# Reworking a minibinder against an archaeal EFTu-like domain

The target is a translation elongation factor EFTu-like domain-containing protein from unclassified archaea, possibly just one domain of it.

Target sequence: MGEFLIQSPFADGDEMVLQGIVQSGTVYIGTRLKLIGVEAAVISIEQFNKKISSASQGMNVGLRIKRVKDAEHLSDKIVEF

The starting minibinder, 66 residues long: SEEEEIERQALNFIERLIRKIKKAPNRKEAVEKFYEKLLPYMYFLGMKPEEAEKMVKIFREKVEEL

The two are predicted to dock like this:
């Protein structure tokens, strides 16, 4: 159980990266984010232009997911996982 | 180089923000909102503070050209 603050969604083809800050808990590959109206599984976790295995509270990371509609509405939202 | 790729990604992010500002119904609000997102994104990319601040200056210059 955790929370992630989305700061900047960034489209990348049929995927997107949600740059933001882990507010609580730990994110792993396969973690499901409870977005607005949909769940999305984390495909990879990126930081400093490299893939990492997990992200915990306070870390500034990019969470890669399959692209979702109306991603701009995710900006500045806290989502649960 | 790694630094050149990071800089390219940072500039690409800035260009995307500028395009969004051009389409925004209220440009002033969009500029203020996106200004706050620059440093967090640059740090996520791995930029050093001095380089990230240069990107902030580039963003300001591009906004002024609008």
């Amino acid at each position: 159980m955790g929370e992630f603050l989305i700061q900047s969604p960034f489209a990348d083809g049929d995927e997107m990266v949600l740059q933001g800050i882990v507010q609580s808990g730990t994110v792993y590959i396969g973690t499901r984010l409870k977005l607005i109206g949909v769940e999305a599984a984390v495909i990879s976790i990126e930081q400093f232009n490299k893939k990492i295995s997990s992200a915990s509270q306070g870390m500034n990371v990019g969470l890669r997911i399959k692209r979702v509609k109306d991603a701009e509405h995710l900006s500045d939202k806290i989502v649960e996982f | 180089s790694e630094e050149e790729e990071i800089e390219r990604q940072a500039l690409n992010f800035i260009e995307r923000l500028i395009r969004k500002i051009k389409k925004a119904p209220n440009r002033k609000e969009a500029v203020e909102k996106f200004y706050e997102k620059l440093l967090p994104y640059m740090y996520f990319l791995g930029m050093k503070p001095e380089e990230a601040e240069k990107m902030v200056k580039i963003f300001r210059e591009k906004v002024e050209e609008l």

The binder meets the target with two helices. On helix 1, Phe13 rests against target Ser8 and Phe10, flanked by binder Gln9 and Arg16. On helix 2, Lys37 forms a salt bridge with target Asp76, while binder Pro40, Tyr41 and Phe44 lie across the target's strands.

All structures and outcomes here come from computer prediction, and none was measured in an experiment. Each trial modifies the running best, initially this design.

## Trial 1: F13Y

F13Y is predicted to impair binding. On helix 1, tyrosine keeps phenylalanine's contacts with target Ser8 and Phe10 and adds a hydrogen bond to Ser8, so the contacts don't explain the loss.

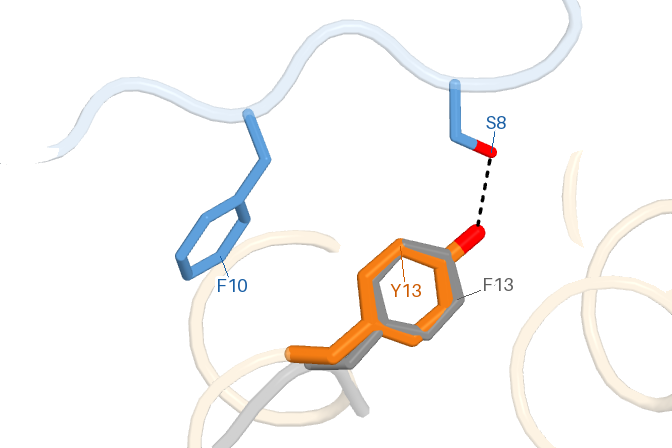
F13Y beside target Ser8 and Phe10, with the old side chain gray, the new one orange and target residues blue. Only one of the repeated predictions is pictured each time, with dashes for its possible hydrogen bonds; a bond that most other predictions lack is treated as absent in the text.

## Trial 2: E5K, R16I and K37R

With E5K, R16I and K37R, computed binding goes down sharply. Binder Glu5 only grazed the target, but Arg16 held target Phe10 and the Ala11 backbone, and binder Lys37 engaged target Gln7, Ser75 and Asp76. The variant cannot be placed reliably, and no single replacement can be blamed.

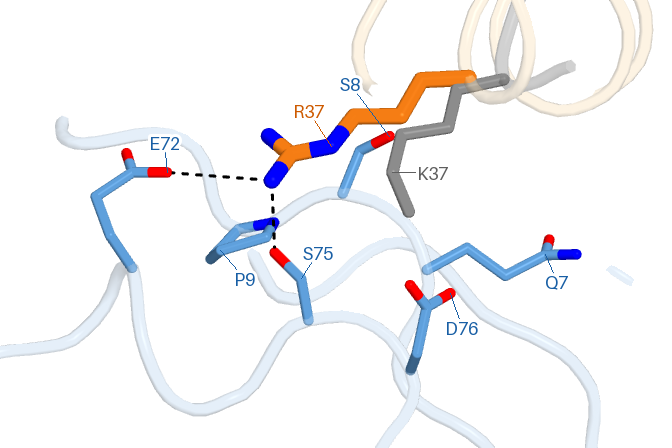
K37R near target Gln7, Ser75 and Asp76.

## Trial 3: L45Y

L45Y makes predicted binding much weaker. Leu45, on helix 2, only brushes target Phe48 and Asn49, yet with tyrosine the binder's placement becomes uncertain. Perhaps the larger ring doesn't fit.

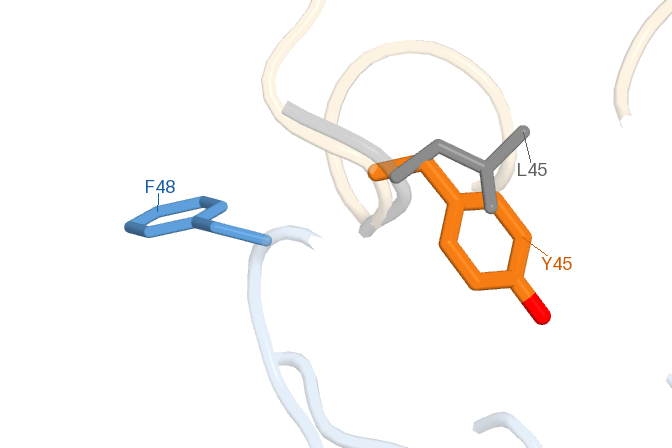
L45Y overlaid on the earlier design's pose, beside target Phe48.

## Trial 4: F13L, K20D and Y41F

Together, F13L, K20D and Y41F are predicted to be very harmful. The binder loses a ring against target Phe10, a positive charge near target Glu72 and the hydroxyl of a tyrosine beside target Ser8 and Gln19. Any of these could matter, and no dependable complex emerges.

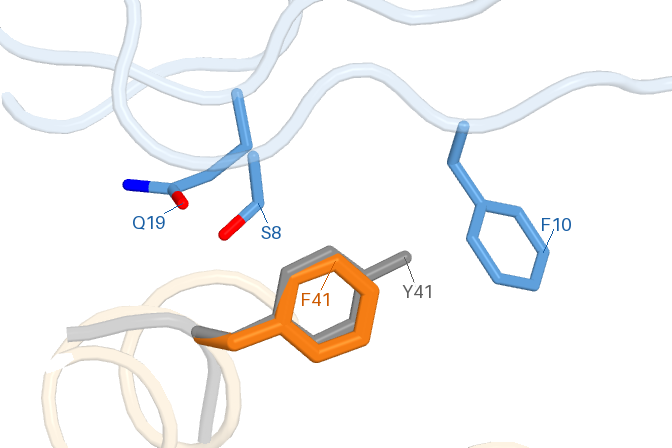
Y41F with target Ser8, Phe10 and Gln19.

## Trial 5: E5D, F13M and Y41Q

The variant carrying E5D, F13M and Y41Q is predicted to bind far more weakly. Besides shortening a peripheral acid, it swaps the rings lying against target Ser8, Phe10 and Gln19 for flexible chains. Lost packing is a plausible cause, though the new contacts are unresolved.

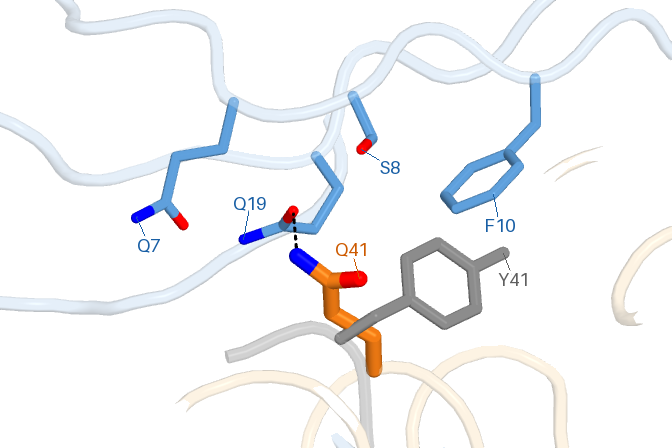
Y41Q among target Gln7, Ser8, Phe10 and Gln19.

## Trial 6: Y43Q

Y43Q sends computed binding steeply down. Tyr43, on helix 2, merely skims target Phe48 and Asn60, which doesn't explain why glutamine leaves the binder without a clear position.

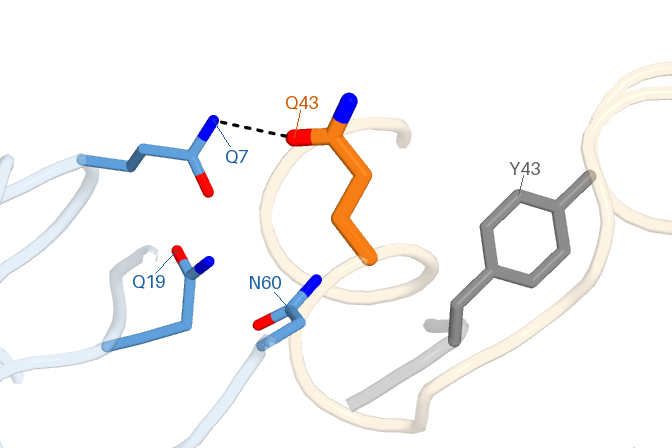
Y43Q near target Gln7, Gln19 and Asn60.

## Trial 7: Y43E

Y43E is predicted to improve binding. Tyrosine's glancing contact gives way to a hydrogen bond with target Asn60. Since the similarly sized glutamine fared poorly, the charge may matter: a carboxylate is a strong hydrogen bond acceptor. Glu43 joins the running best.

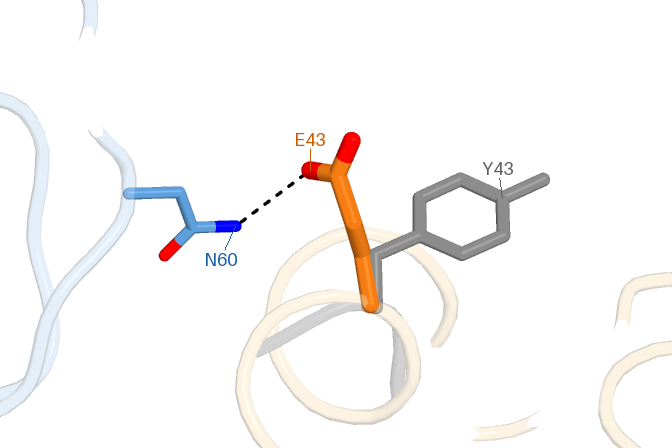
Y43E beside target Asn60.

## Trial 8: Y41N

Predicted binding is far weaker with Y41N. The helix 2 tyrosine lay against target Ser8 and Gln19 in the starting design, and asparagine is probably too small to cover that surface. The variant finds no convincing fit.

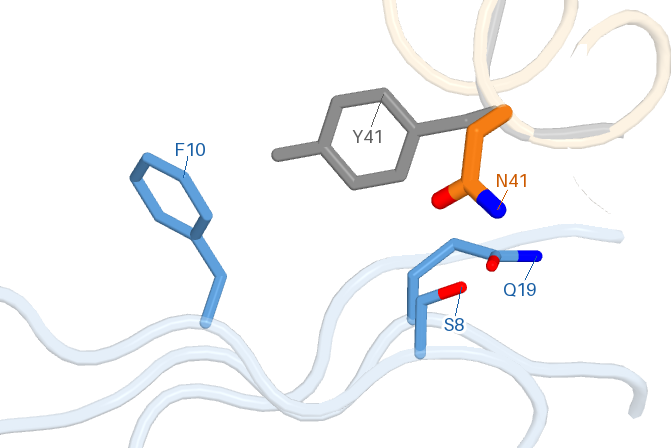
Y41N overlaid on the earlier design's pose, with target Ser8, Phe10 and Gln19.

## Trial 9: Q9E

Q9E is predicted to impair binding severely. This helix 1 position loses its hydrogen bond to target Asn49, and a salt bridge that binder Lys20 now makes with target Glu72 also disappears. Unlike glutamine, charged glutamate cannot donate a side-chain hydrogen bond, which may be the problem.

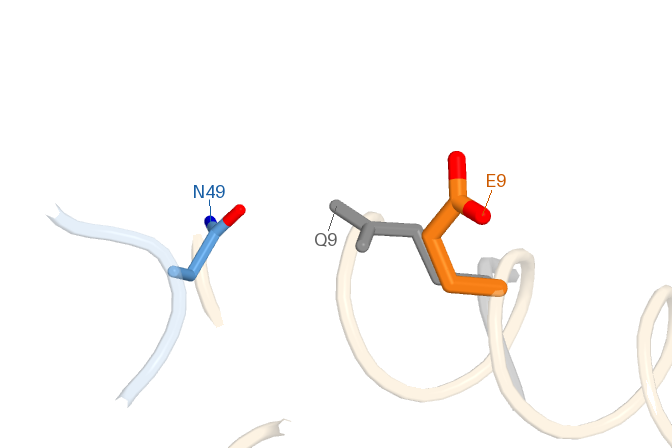
Q9E beside target Asn49.

## Trial 10: P40S

With P40S, computed binding goes up. Serine keeps proline's backbone hydrogen bond to target Asn60 and adds hydrogen bonds to target Gln7, Gln19 and Asn60. A small hydroxyl seems well suited to this cluster of amides.

Helix 1 changes partners too. Binder Arg16 leaves target Phe10 and Ala11 for the Pro9 backbone and Glu72, and binder Gln9 releases target Asn49. On helix 2, Lys33 gains a salt bridge to target Asp76. Ser40 is carried forward.

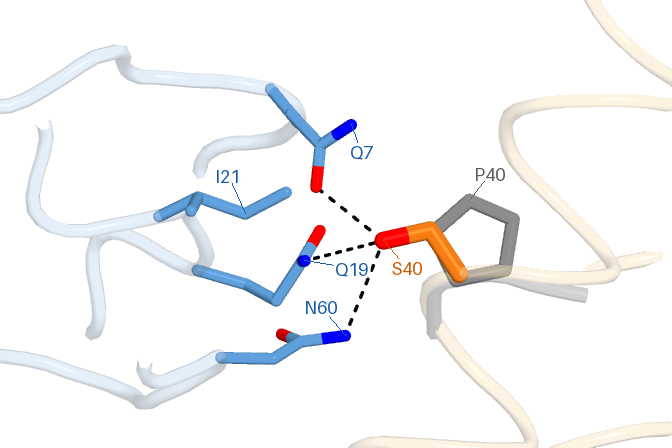
P40S among target Gln7, Gln19, Ile21 and Asn60.

## Trial 11: K20R, K37E and S40E

Combining K20R, K37E and S40E is predicted to be very harmful. Binder Lys20 and Lys37 paired with target Glu72 and Asp76 respectively, and binder Ser40 sat among the amides. Repulsion from Asp76 or crowding at position 40 could contribute, but the variant's arrangement is too uncertain to tell.

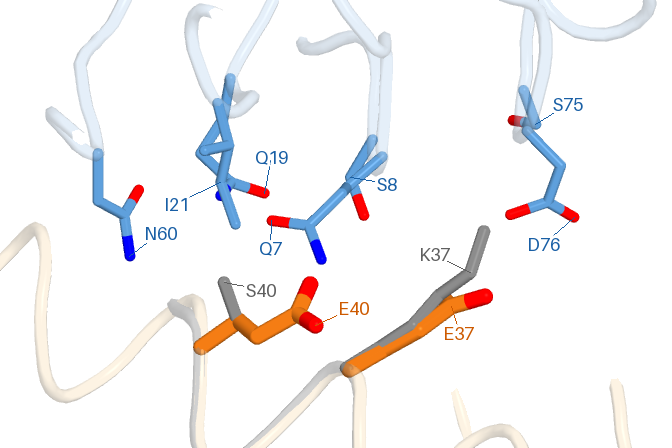
S40E and K37E overlaid on the earlier design's pose, near target Gln7, Gln19, Asn60 and Asp76.

## Trial 12: Y41D

The Y41D variant is predicted to bind much more weakly. In the running best, Tyr41 leans on target Phe10, whereas aspartate yields no trustworthy placement. A short, charged side chain is likely a poor partner for that ring.

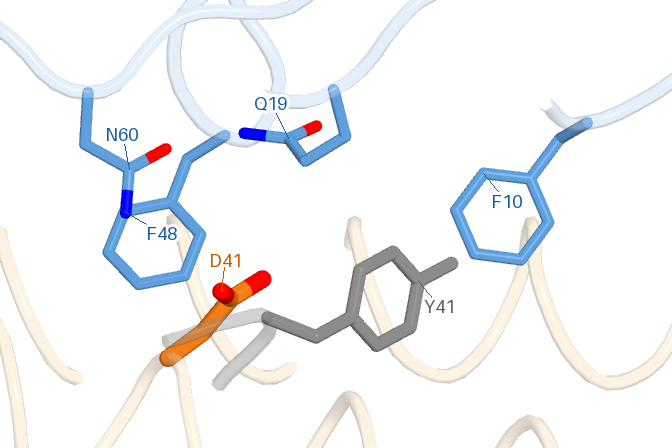
Y41D with target Phe10, Gln19, Phe48 and Asn60.

## Trial 13: L17H

Computed binding drops a long way with L17H. Neither residue at this helix 1 position touches the target consistently, but neighboring Arg16 loses target Pro9 and Glu72, while binder Lys37 gains a hydrogen bond to target Ser75. Histidine may disturb the binder's own packing.

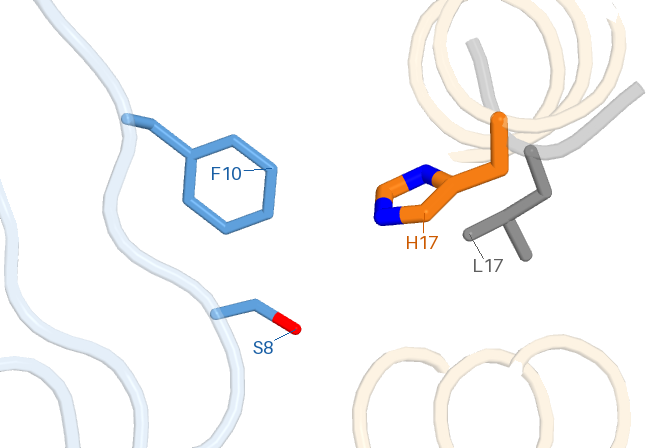
L17H near target Ser8 and Phe10.

## Trial 14: R16Q, K20R and F44Y

R16Q, K20R and F44Y together weaken predicted binding. Binder positions 16 and 20 lose their salt bridges to target Glu72. That may outweigh the gains: binder Tyr44 hydrogen-bonds to target Glu46, and binder Ile6 and Lys37 pick up target Asn49 and Ser75 respectively.

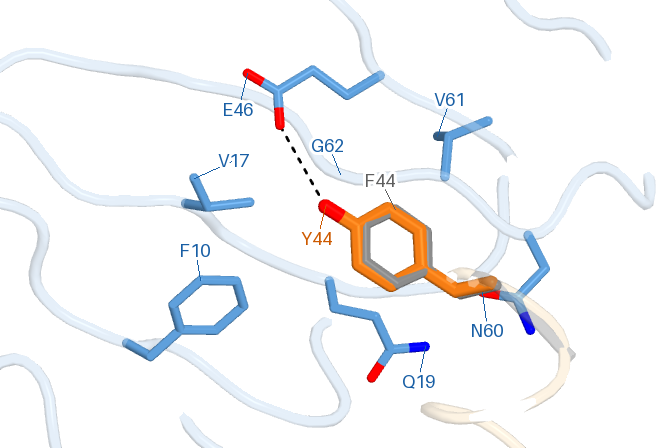
F44Y among target Gln19, Glu46, Val61 and Gly62.

## Trial 15: I6Q, K33H and F44Y

With I6Q, K33H and F44Y, the design is predicted to bind more tightly. Binder Gln6 grazes target Asn49, where isoleucine made no lasting contact, and binder Gln9 regains its hydrogen bond there. Binder His33 replaces the salt bridge to target Asp76 with a hydrogen bond. Binder Tyr44 covers much the same patch as phenylalanine, apart from target Glu46. The credit cannot be divided, and all three enter the running best.

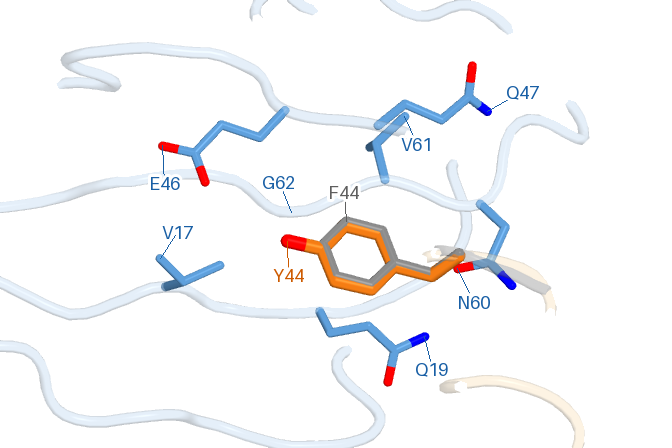
F44Y against target Gln19, Gln47, Asn60, Val61 and Gly62.

## Trial 16: S40H

S40H is predicted to be harmful. Histidine keeps the hydrogen bond to target Gln7 and presses against Gln7 and Ile21, but gives up serine's side-chain bonds to target Gln19 and Asn60. Binder Gln9 also loses target Asn49. The added packing apparently doesn't repay those losses.

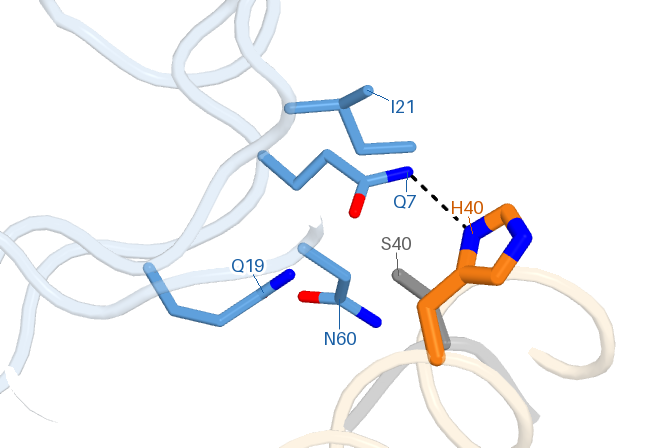
S40H among target Gln7, Gln19, Ile21 and Asn60.

## Trial 17: G46V

G46V is predicted to impair binding greatly. The binder's loop glycine lightly touched target Phe48. Valine loses that contact, binder Glu2, Glu5 and Gln6 meet Phe48 instead, and binder Gln9 releases target Asn49. The loop may need backbone angles that glycine adopts more easily than valine.

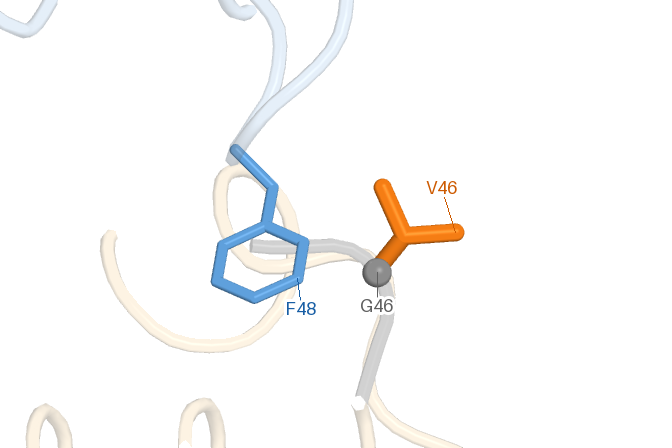
G46V near target Phe48.

## Trial 18: Y41F

With Y41F alone, computed binding goes down. Either ring sits against target Phe10, and binder Lys37 even gains a hydrogen bond to target Ser75. The hydroxyl seems useful, though the contacts don't show why.

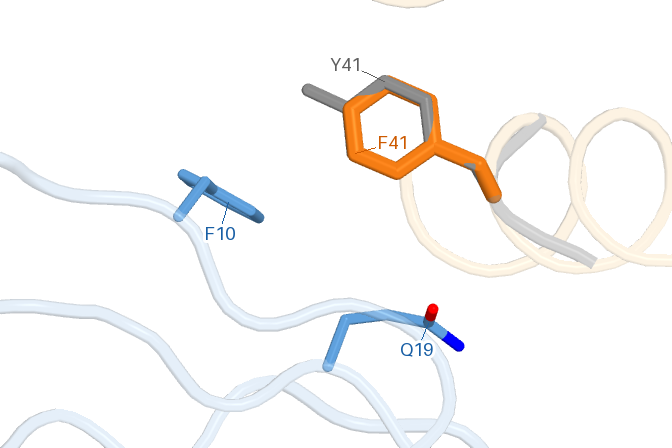
Y41F beside target Phe10 and Gln19.

## Trial 19: H33F

Predicted binding is weaker with H33F. Phenylalanine lies against target Asp76 but cannot make histidine's hydrogen bond. Although binder Lys37 gains target Ser75 again, the carboxylate of Asp76 probably prefers a polar neighbor.

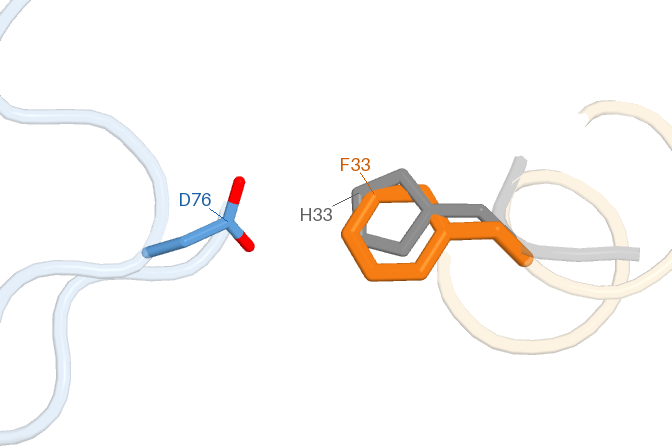
H33F beside target Asp76.

## The final design

The overall best comes from trial 15 and carries I6Q, K33H, P40S, Y43E and F44Y. Its predicted binding is far stronger than the starting design's, and its interface is modelled with confidence.

Final sequence: SEEEEQERQALNFIERLIRKIKKAPNRKEAVEHFYEKLLSYMEYLGMKPEEAEKMVKIFREKVEEL

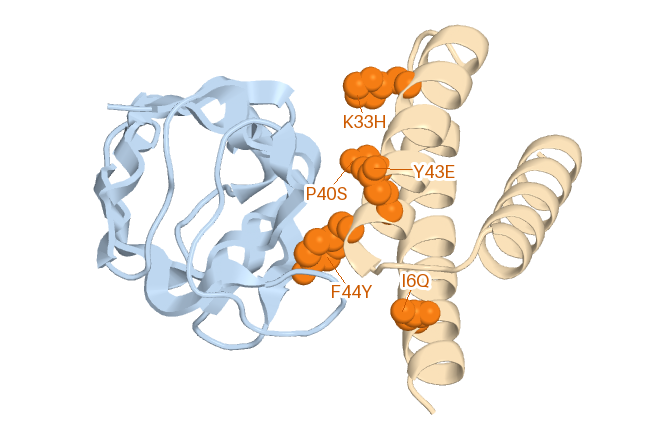
The final complex, with the target pale blue, the binder pale orange and side chains that differ from the start as orange spheres.

## What this target wants from a binder

On helix 2, the predictions favor a small hydrogen-bonding serine at 40 for target Gln7, Gln19 and Asn60, glutamate at 43 for Asn60, and tyrosine at 41 against target Phe10. An aromatic ring at binder position 44 covers the target's strands around Val61 and Gly62, while that residue's backbone bonds to target Phe48. Target Asp76 is well served by polar His33 and positive Lys37 on the binder.

On helix 1, they favor glutamine at 9 for target Asn49, phenylalanine at 13 for target Ser8 and Phe10, and binder Arg16 and Lys20 facing target Glu72. The case for positions 16, 20 and 37 is less direct, since they changed only alongside others.

The predictions argue against shrinking binder Tyr41, enlarging Ser40, making Gln9 acidic or making position 33 nonpolar. They also favor keeping binder Leu17, Leu45 and Gly46, which hardly meet the target but whose tested replacements all sharply lower computed binding.